Interviewer: The target is a DUF1318 domain-containing protein from Enterobacterales.

Target sequence: MKAIYAGITAFFLLFSSASWALTLQDAKRQGLVGETLSGYLAPVNESAQAKEFADKINQARLEQYKKVAEQNGLRTEDVAKMAGKKLIDRAPSGEYVKGINGLWLKK

Starting minibinder sequence: QNIITILKKIAEFIENKVQDIFMKKLGLEDEDGEIFGGEESDSDPEEVLFLFNIYKFLEYIISILSKIEANQ

Designer: Every structure and every effect on binding here is a computer prediction, with nothing measured.

Interviewer: The first candidate combines E15S in the binder's first helix with F52I in its second. What happens?

Designer: Glu15 only grazes the target's Lys85, while Phe52 rests on its Leu74 and Asp78. The pair is predicted to weaken binding, so the starting design remains the parent sequence. The candidate has no reliable placement on the target. Isoleucine may cover that surface less well than a broad ring, but the two mutations' effects cannot be separated.

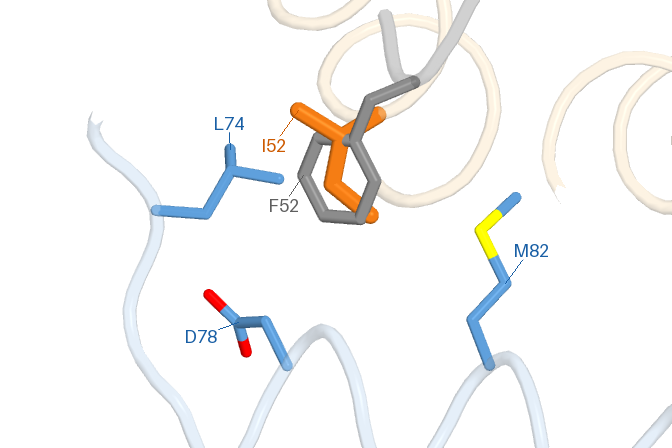
F52I beside target Leu74, Asp78 and Met82, with the old side chain gray, the new one orange and target residues blue. Here and below, any dashes link polar atoms that lie close in one sampled model; a bond that most other predictions lack is treated as absent in the text.

Interviewer: What about L28M, in the loop after the first helix?

Designer: Leu28 lies against the target's Gln64 and Tyr65. Predicted binding is much stronger with methionine, and L28M joins the parent sequence. The binder shifts, with Met28 meeting target Arg61 and Tyr65 and its backbone hydrogen-bonding to Arg90. Binder Met23 takes over from Ile35 on target Leu87, and binder Leu26 gains packing and a backbone hydrogen bond with Gln64, although binder Phe36 leaves Ala60 and Arg61. A longer, unbranched side chain may let this whole stretch settle more comfortably.

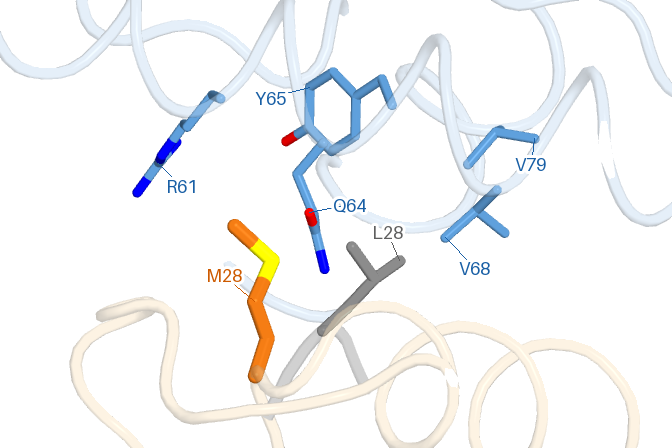
L28M among target Arg61, Gln64, Tyr65, Val68 and Val79.

Interviewer: And I35M, further along that loop?

Designer: Ile35 now touches the target's Gln64. Predicted binding is essentially unchanged, so isoleucine stays. Methionine also reaches target Ala60 and Arg61, but binder Leu26 loses its backbone hydrogen bond to Gln64. The gain and loss may cancel.

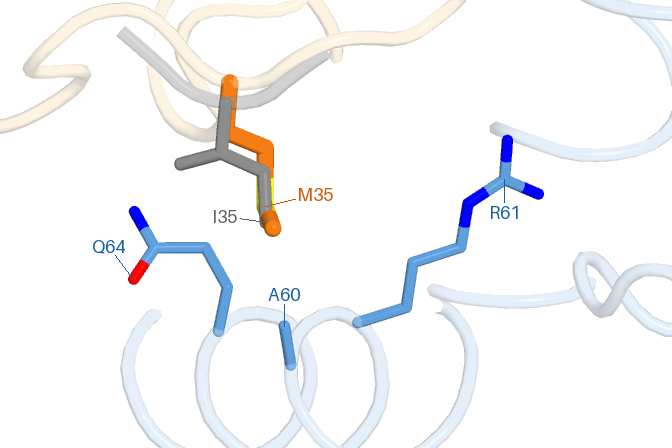
I35M near target Ala60, Arg61 and Gln64.

Interviewer: How does F52Y fare?

Designer: In the parent sequence, Phe52 covers the target's Leu74, Asp78 and Met82. Tyrosine is expected neither to help nor to hurt, and is not kept. It preserves that packing and adds a hydrogen bond to Asp78, which may only repay the cost of taking both polar groups away from water.

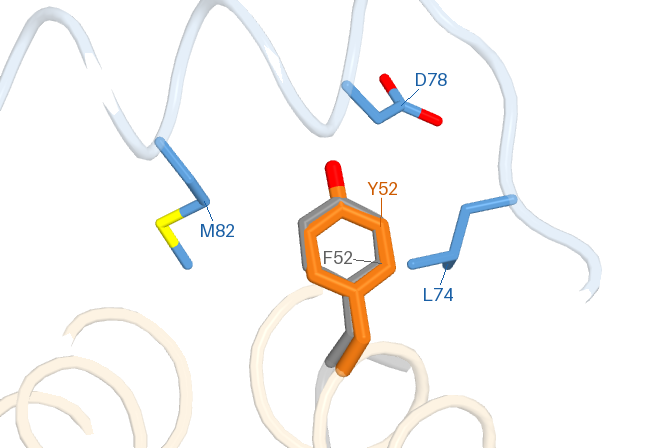
F52Y against target Leu74, Asp78 and Met82.

Interviewer: What does P45R do in the second helix?

Designer: Pro45 sits against the target's Asn72. Arginine is expected to reduce affinity sharply. It still touches Asn72, while binder Met28 trades target Arg61 for Leu87. Those contacts do not explain so large a loss, though proline's rigid ring may help set the start of the helix.

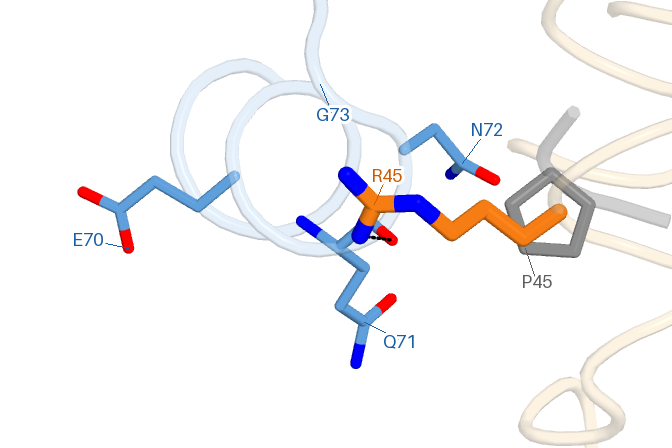
P45R beside target Glu70, Gln71, Asn72 and Gly73.

Interviewer: Back in the loop, what about M28Y?

Designer: Met28 contacts the target's Arg61 and Tyr65, with a backbone hydrogen bond to Arg90. This mutation is predicted to destabilize the complex, so methionine stays. Tyrosine keeps the backbone bond but leaves both packing partners for target Leu87. The site seems to suit a flexible chain better than either a rigid ring or branched leucine.

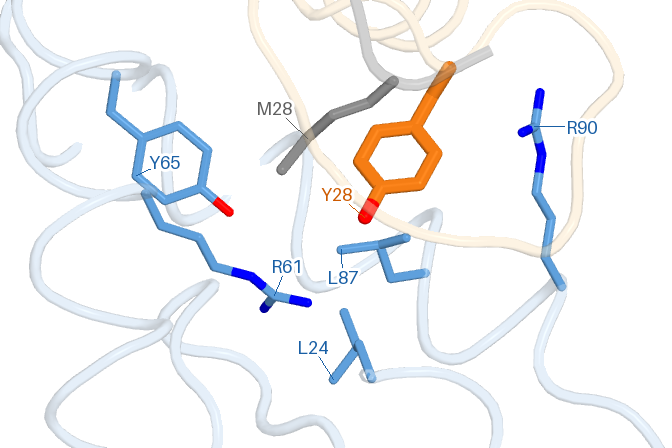
M28Y with target Leu24, Arg61, Tyr65, Leu87 and Arg90.

Interviewer: And L26Y, in the first helix?

Designer: Leu26 nestles among the target's Gln64, Tyr65, Val68 and Val79, and its backbone hydrogen-bonds to Gln64. With tyrosine, predicted binding is far weaker, and no dependable bound arrangement emerges. This largely hydrophobic hollow probably lacks room for a bigger ring with a polar tip.

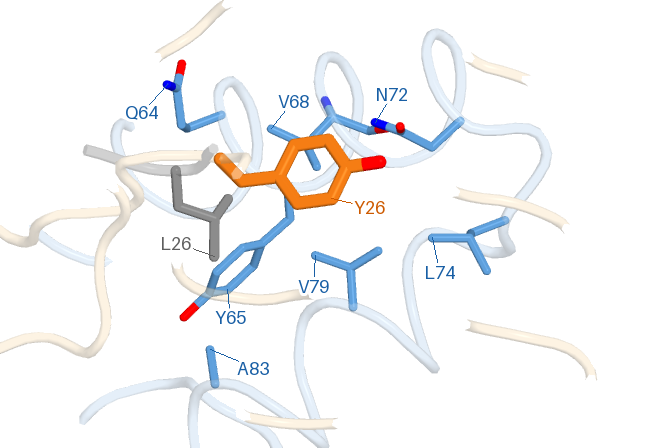
L26Y laid onto the parent's pose, among target residues including Gln64, Tyr65, Val68 and Val79.

Interviewer: What happens with Q19L, on the same helix?

Designer: Gln19 lies along the target's Met82 and Lys86. Leucine is expected to hurt badly. The binder's position becomes uncertain, leaving no new contacts to interpret. Glutamine may fit because its stem can pack while its polar end stays hydrated beside the lysine.

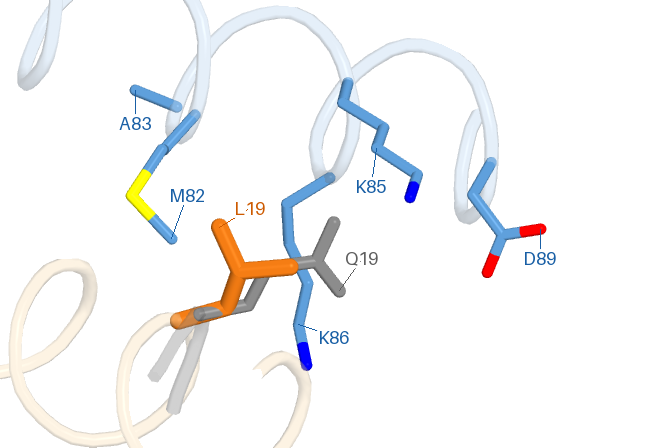
Q19L near target Met82, Ala83, Lys85, Lys86 and Asp89.

Interviewer: One helical turn along, what about F22L?

Designer: Phe22 touches the target's Leu74, Val79 and Met82. Leucine is expected to enhance affinity, and F22L enters the parent sequence. Leu22 keeps the contacts with Leu74 and Met82 but gives up Val79, so added contact is not the explanation. A smaller hydrophobic side chain may simply fit with less strain.

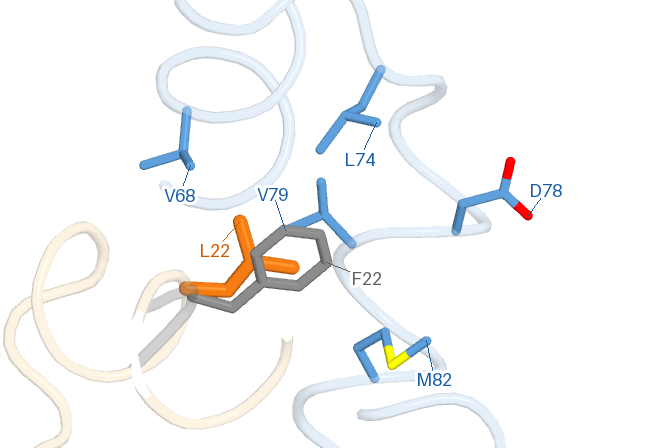
F22L among target Val68, Leu74, Asp78, Val79 and Met82.

Interviewer: How does the loop respond to E31P?

Designer: Glu31 makes a backbone hydrogen bond to the target's Arg90. Expected affinity stays about level, and the mutation is left out. Proline loses that bond and only brushes target Lys28, Leu87 and Arg90. Either the bond contributes little or a stiffer loop makes up for it.

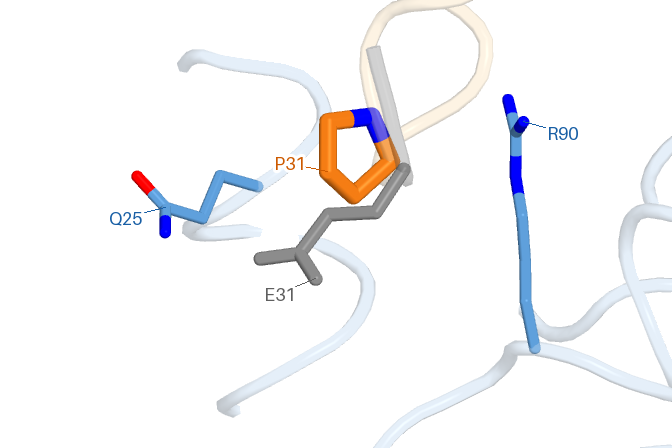
E31P near target Gln25 and Arg90.

Interviewer: What about L22A?

Designer: Leu22 rests on the target's Leu74 and Met82. Alanine is predicted to weaken binding greatly, so leucine stays. Ala22 scarcely reaches Met82, and the binder shifts. Some new contacts form, but its Glu15 and Val18 leave target Met82 and its Met23 leaves Leu87. Position 22 seems to need intermediate bulk, with leucine filling the space better than either alanine or phenylalanine.

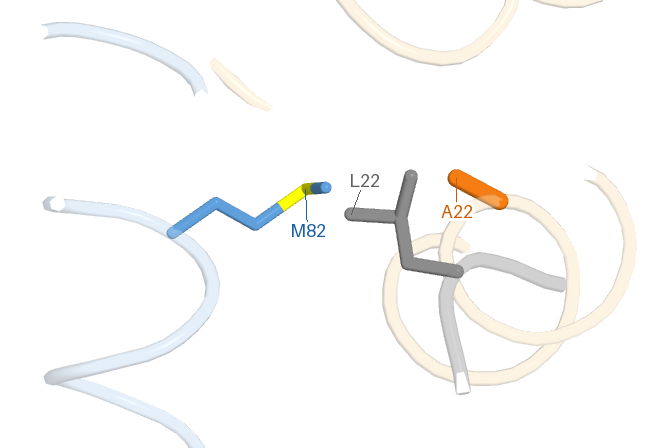
L22A beside target Met82, with the old binder laid onto the new pose.

Interviewer: And Q19E?

Designer: Gln19 still packs against the target's Met82 and Lys86. Glutamate is expected to reduce affinity. It keeps Met82, loses Lys86 and brings a negative charge close to target Asp89, while binder Leu26 loses its backbone bond to Gln64. Since the two side chains have nearly the same shape, charge repulsion is a plausible cause.

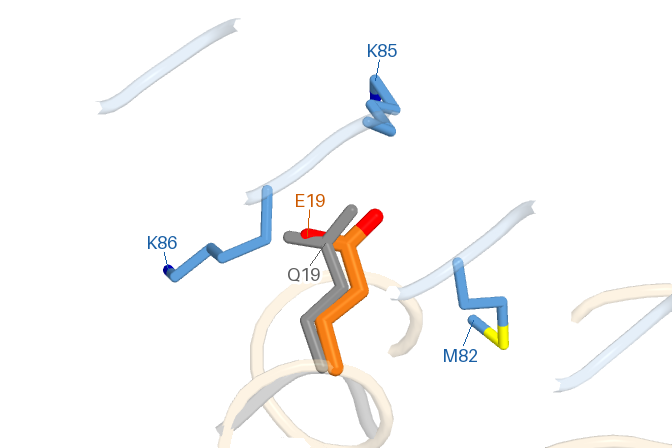
Q19E beside target Met82, Lys85 and Lys86.

Interviewer: The next candidate pairs Q1E with D30G. What is predicted?

Designer: Gln1, at the binder's tip, has no lasting target contact, and Asp30 in the loop hydrogen-bonds through its backbone to target Arg90. Together the mutations are predicted to stabilize the complex, and both join the parent sequence. Glu1 remains unengaged, Gly30 keeps the bond, and binder Met28 loses target Tyr65, none of which explains the gain. Glycine may let the loop turn more easily, but neither mutation can be credited alone.

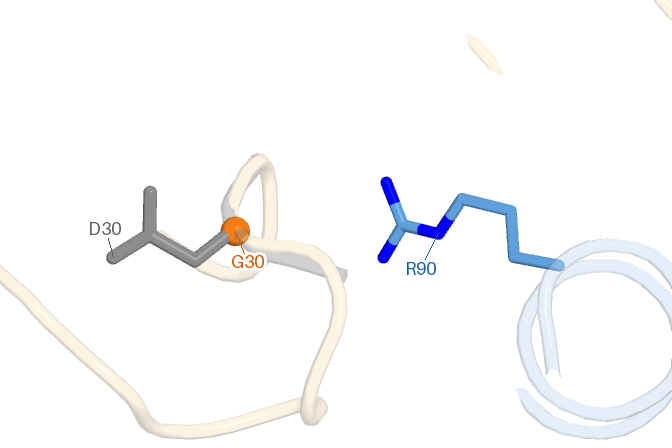
D30G next to target Arg90.

Interviewer: With glycine next door, what does E31P do?

Designer: Here Glu31 only skims the target's Lys28 and Arg90. Predicted binding hardly moves, so glutamate stays. Proline skims the same residues, and binder Met28 exchanges target Arg61 for Tyr65. The glutamate side chain appears to add little in either setting.

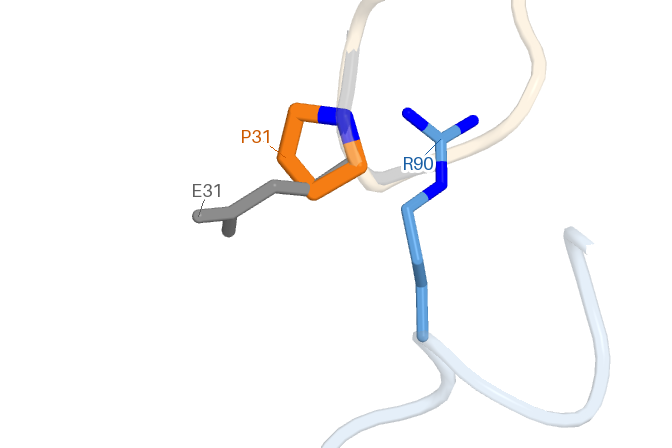
E31P beside target Arg90.

Interviewer: And Q19L in this parent sequence?

Designer: Gln19 again lies on the target's Met82 and Lys86. Predicted binding is weaker, though the drop is smaller than before. Leucine holds both contacts this time, but binder Glu15 and Tyr55 come off Met82. Taken with the glutamate result, this suggests a preference for a polar but uncharged side chain.

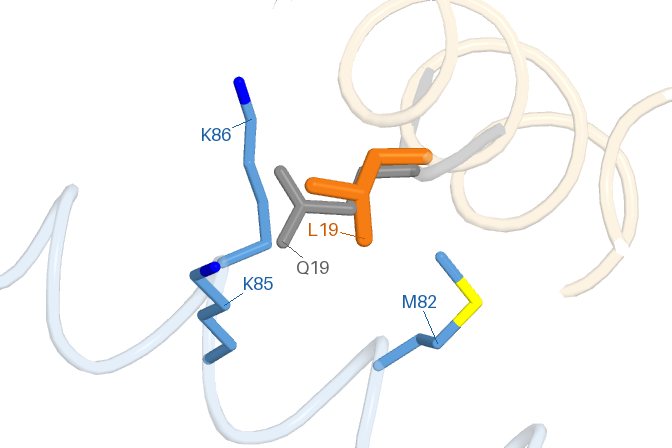
Q19L against target Met82, Lys85 and Lys86.

Interviewer: What about E15N with V48I, one in each helix?

Designer: Glu15 now packs against the target's Met82 and Lys85 and forms a salt bridge with that lysine. Val48 touches target Asn72. The combination is expected to hurt and is dropped. Ile48 keeps its contact, but Asn15 hardly reaches either partner, binder Gln19 loses Lys86, and binder Tyr55 loses Met82. A shorter, neutral residue giving up the salt bridge is a likely cause, although V48I may contribute.

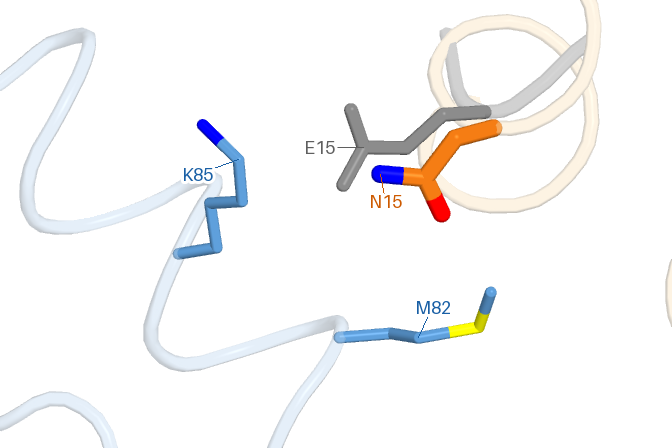
E15N near target Met82 and Lys85.

Interviewer: How does S41D fare, in the loop before the second helix?

Designer: Ser41 has no regular partner on the target. No real change in affinity is expected, and serine stays. Aspartate finds no partner either, so its charge is probably too distant to matter.

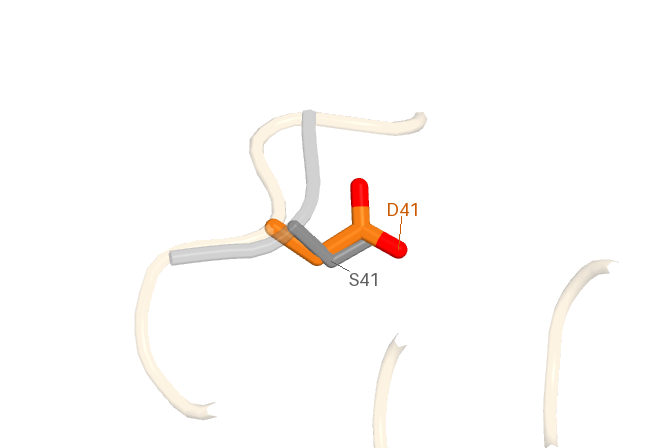
S41D, with no target residue close enough to be drawn.

Interviewer: And I14V, in the first helix?

Designer: Ile14 makes no sustained contact with the target. The complex is predicted to be about as stable with valine, which is not adopted. Val14 also stays off the interface, and a new contact between binder Ile35 and target Ala60 brings no evident benefit. The helix apparently tolerates this small trim.

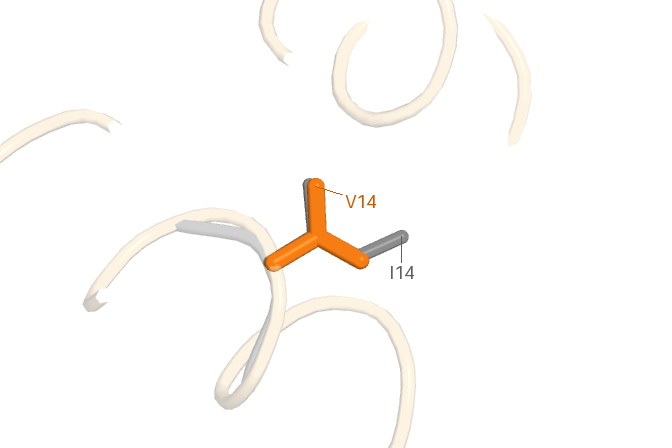
I14V, with no target residue within drawing range.

Interviewer: What happens with E31L?

Designer: Glu31 makes only glancing contact with the target's Lys28 and Arg90. Leucine is predicted to destabilize the complex severely. It settles onto target Tyr65, Ala83 and Leu87, and the binder moves. Despite new hydrogen bonds from binder Asn16 and Gln19, its Glu15 and Val18 lose target Met82 and its Leu22 loses Leu74. Since proline is tolerated here, the missing charge is unlikely to be the cause. More probably, leucine seeks out a hydrophobic patch and pulls the first helix out of place.

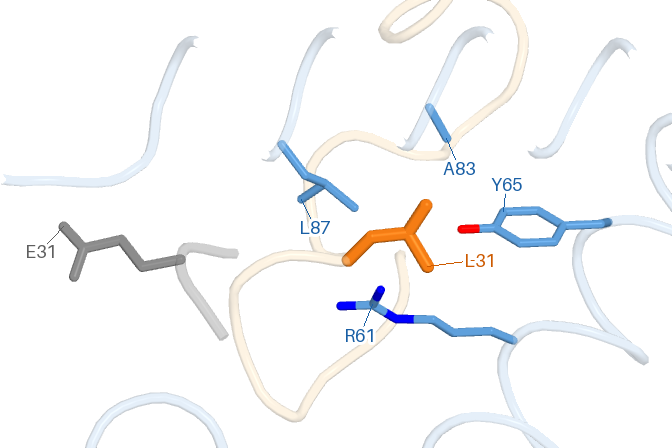
E31L with target Arg61, Tyr65, Ala83 and Leu87, the old binder laid onto the new pose.

Interviewer: Which design comes out best overall?

Designer: The one carrying Q1E, F22L, L28M and D30G. Its predicted binding is much stronger than the starting design's, and its interface is modelled with confidence.

Final sequence: ENIITILKKIAEFIENKVQDILMKKLGMEGEDGEIFGGEESDSDPEEVLFLFNIYKFLEYIISILSKIEANQ

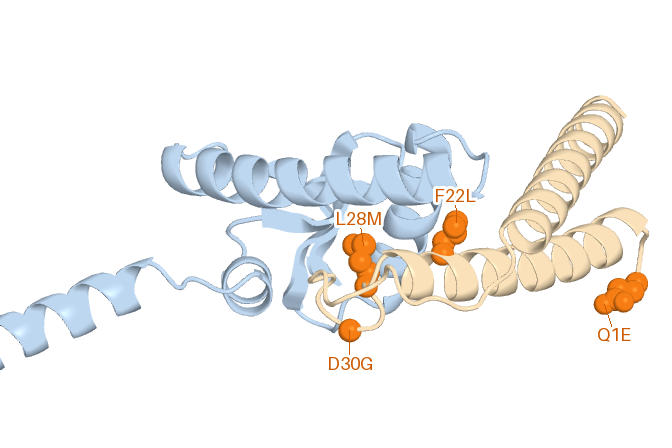
The whole final complex, with the target pale blue, the binder pale orange and side chains that differ from the start as orange spheres.

Interviewer: So what does this target want from a binder?

Designer: The predictions favor a helix that lays medium-sized hydrophobic side chains across the target's Val68, Leu74, Val79, Met82 and Leu87. Binder Leu22, Met23 and Leu26 supply them, and size matters: leucine is preferred to phenylalanine or alanine at 22, and to tyrosine at 26. Beside that core, neutral, polar Gln19 is favored. Binder Glu15 and Asp20 form modelled salt bridges with target Lys85 and Lys86, though neither is mutated alone.

In the binder's loop, the predictions favor flexible methionine at 28 and a backbone that hydrogen-bonds to target Arg90 from positions 28 through 30. Glycine at 30 has support only together with Q1E. In the second helix, they favor keeping Pro45 by target Asn72, and accept phenylalanine or tyrosine at 52.

They argue against leucine or a negative charge at binder position 19, a tyrosine ring at 28, arginine at 45 and leucine at 31. An extra contact is not enough in itself to improve predicted affinity, especially when it comes at the expense of the first helix's fit over the target's Leu74 and Met82.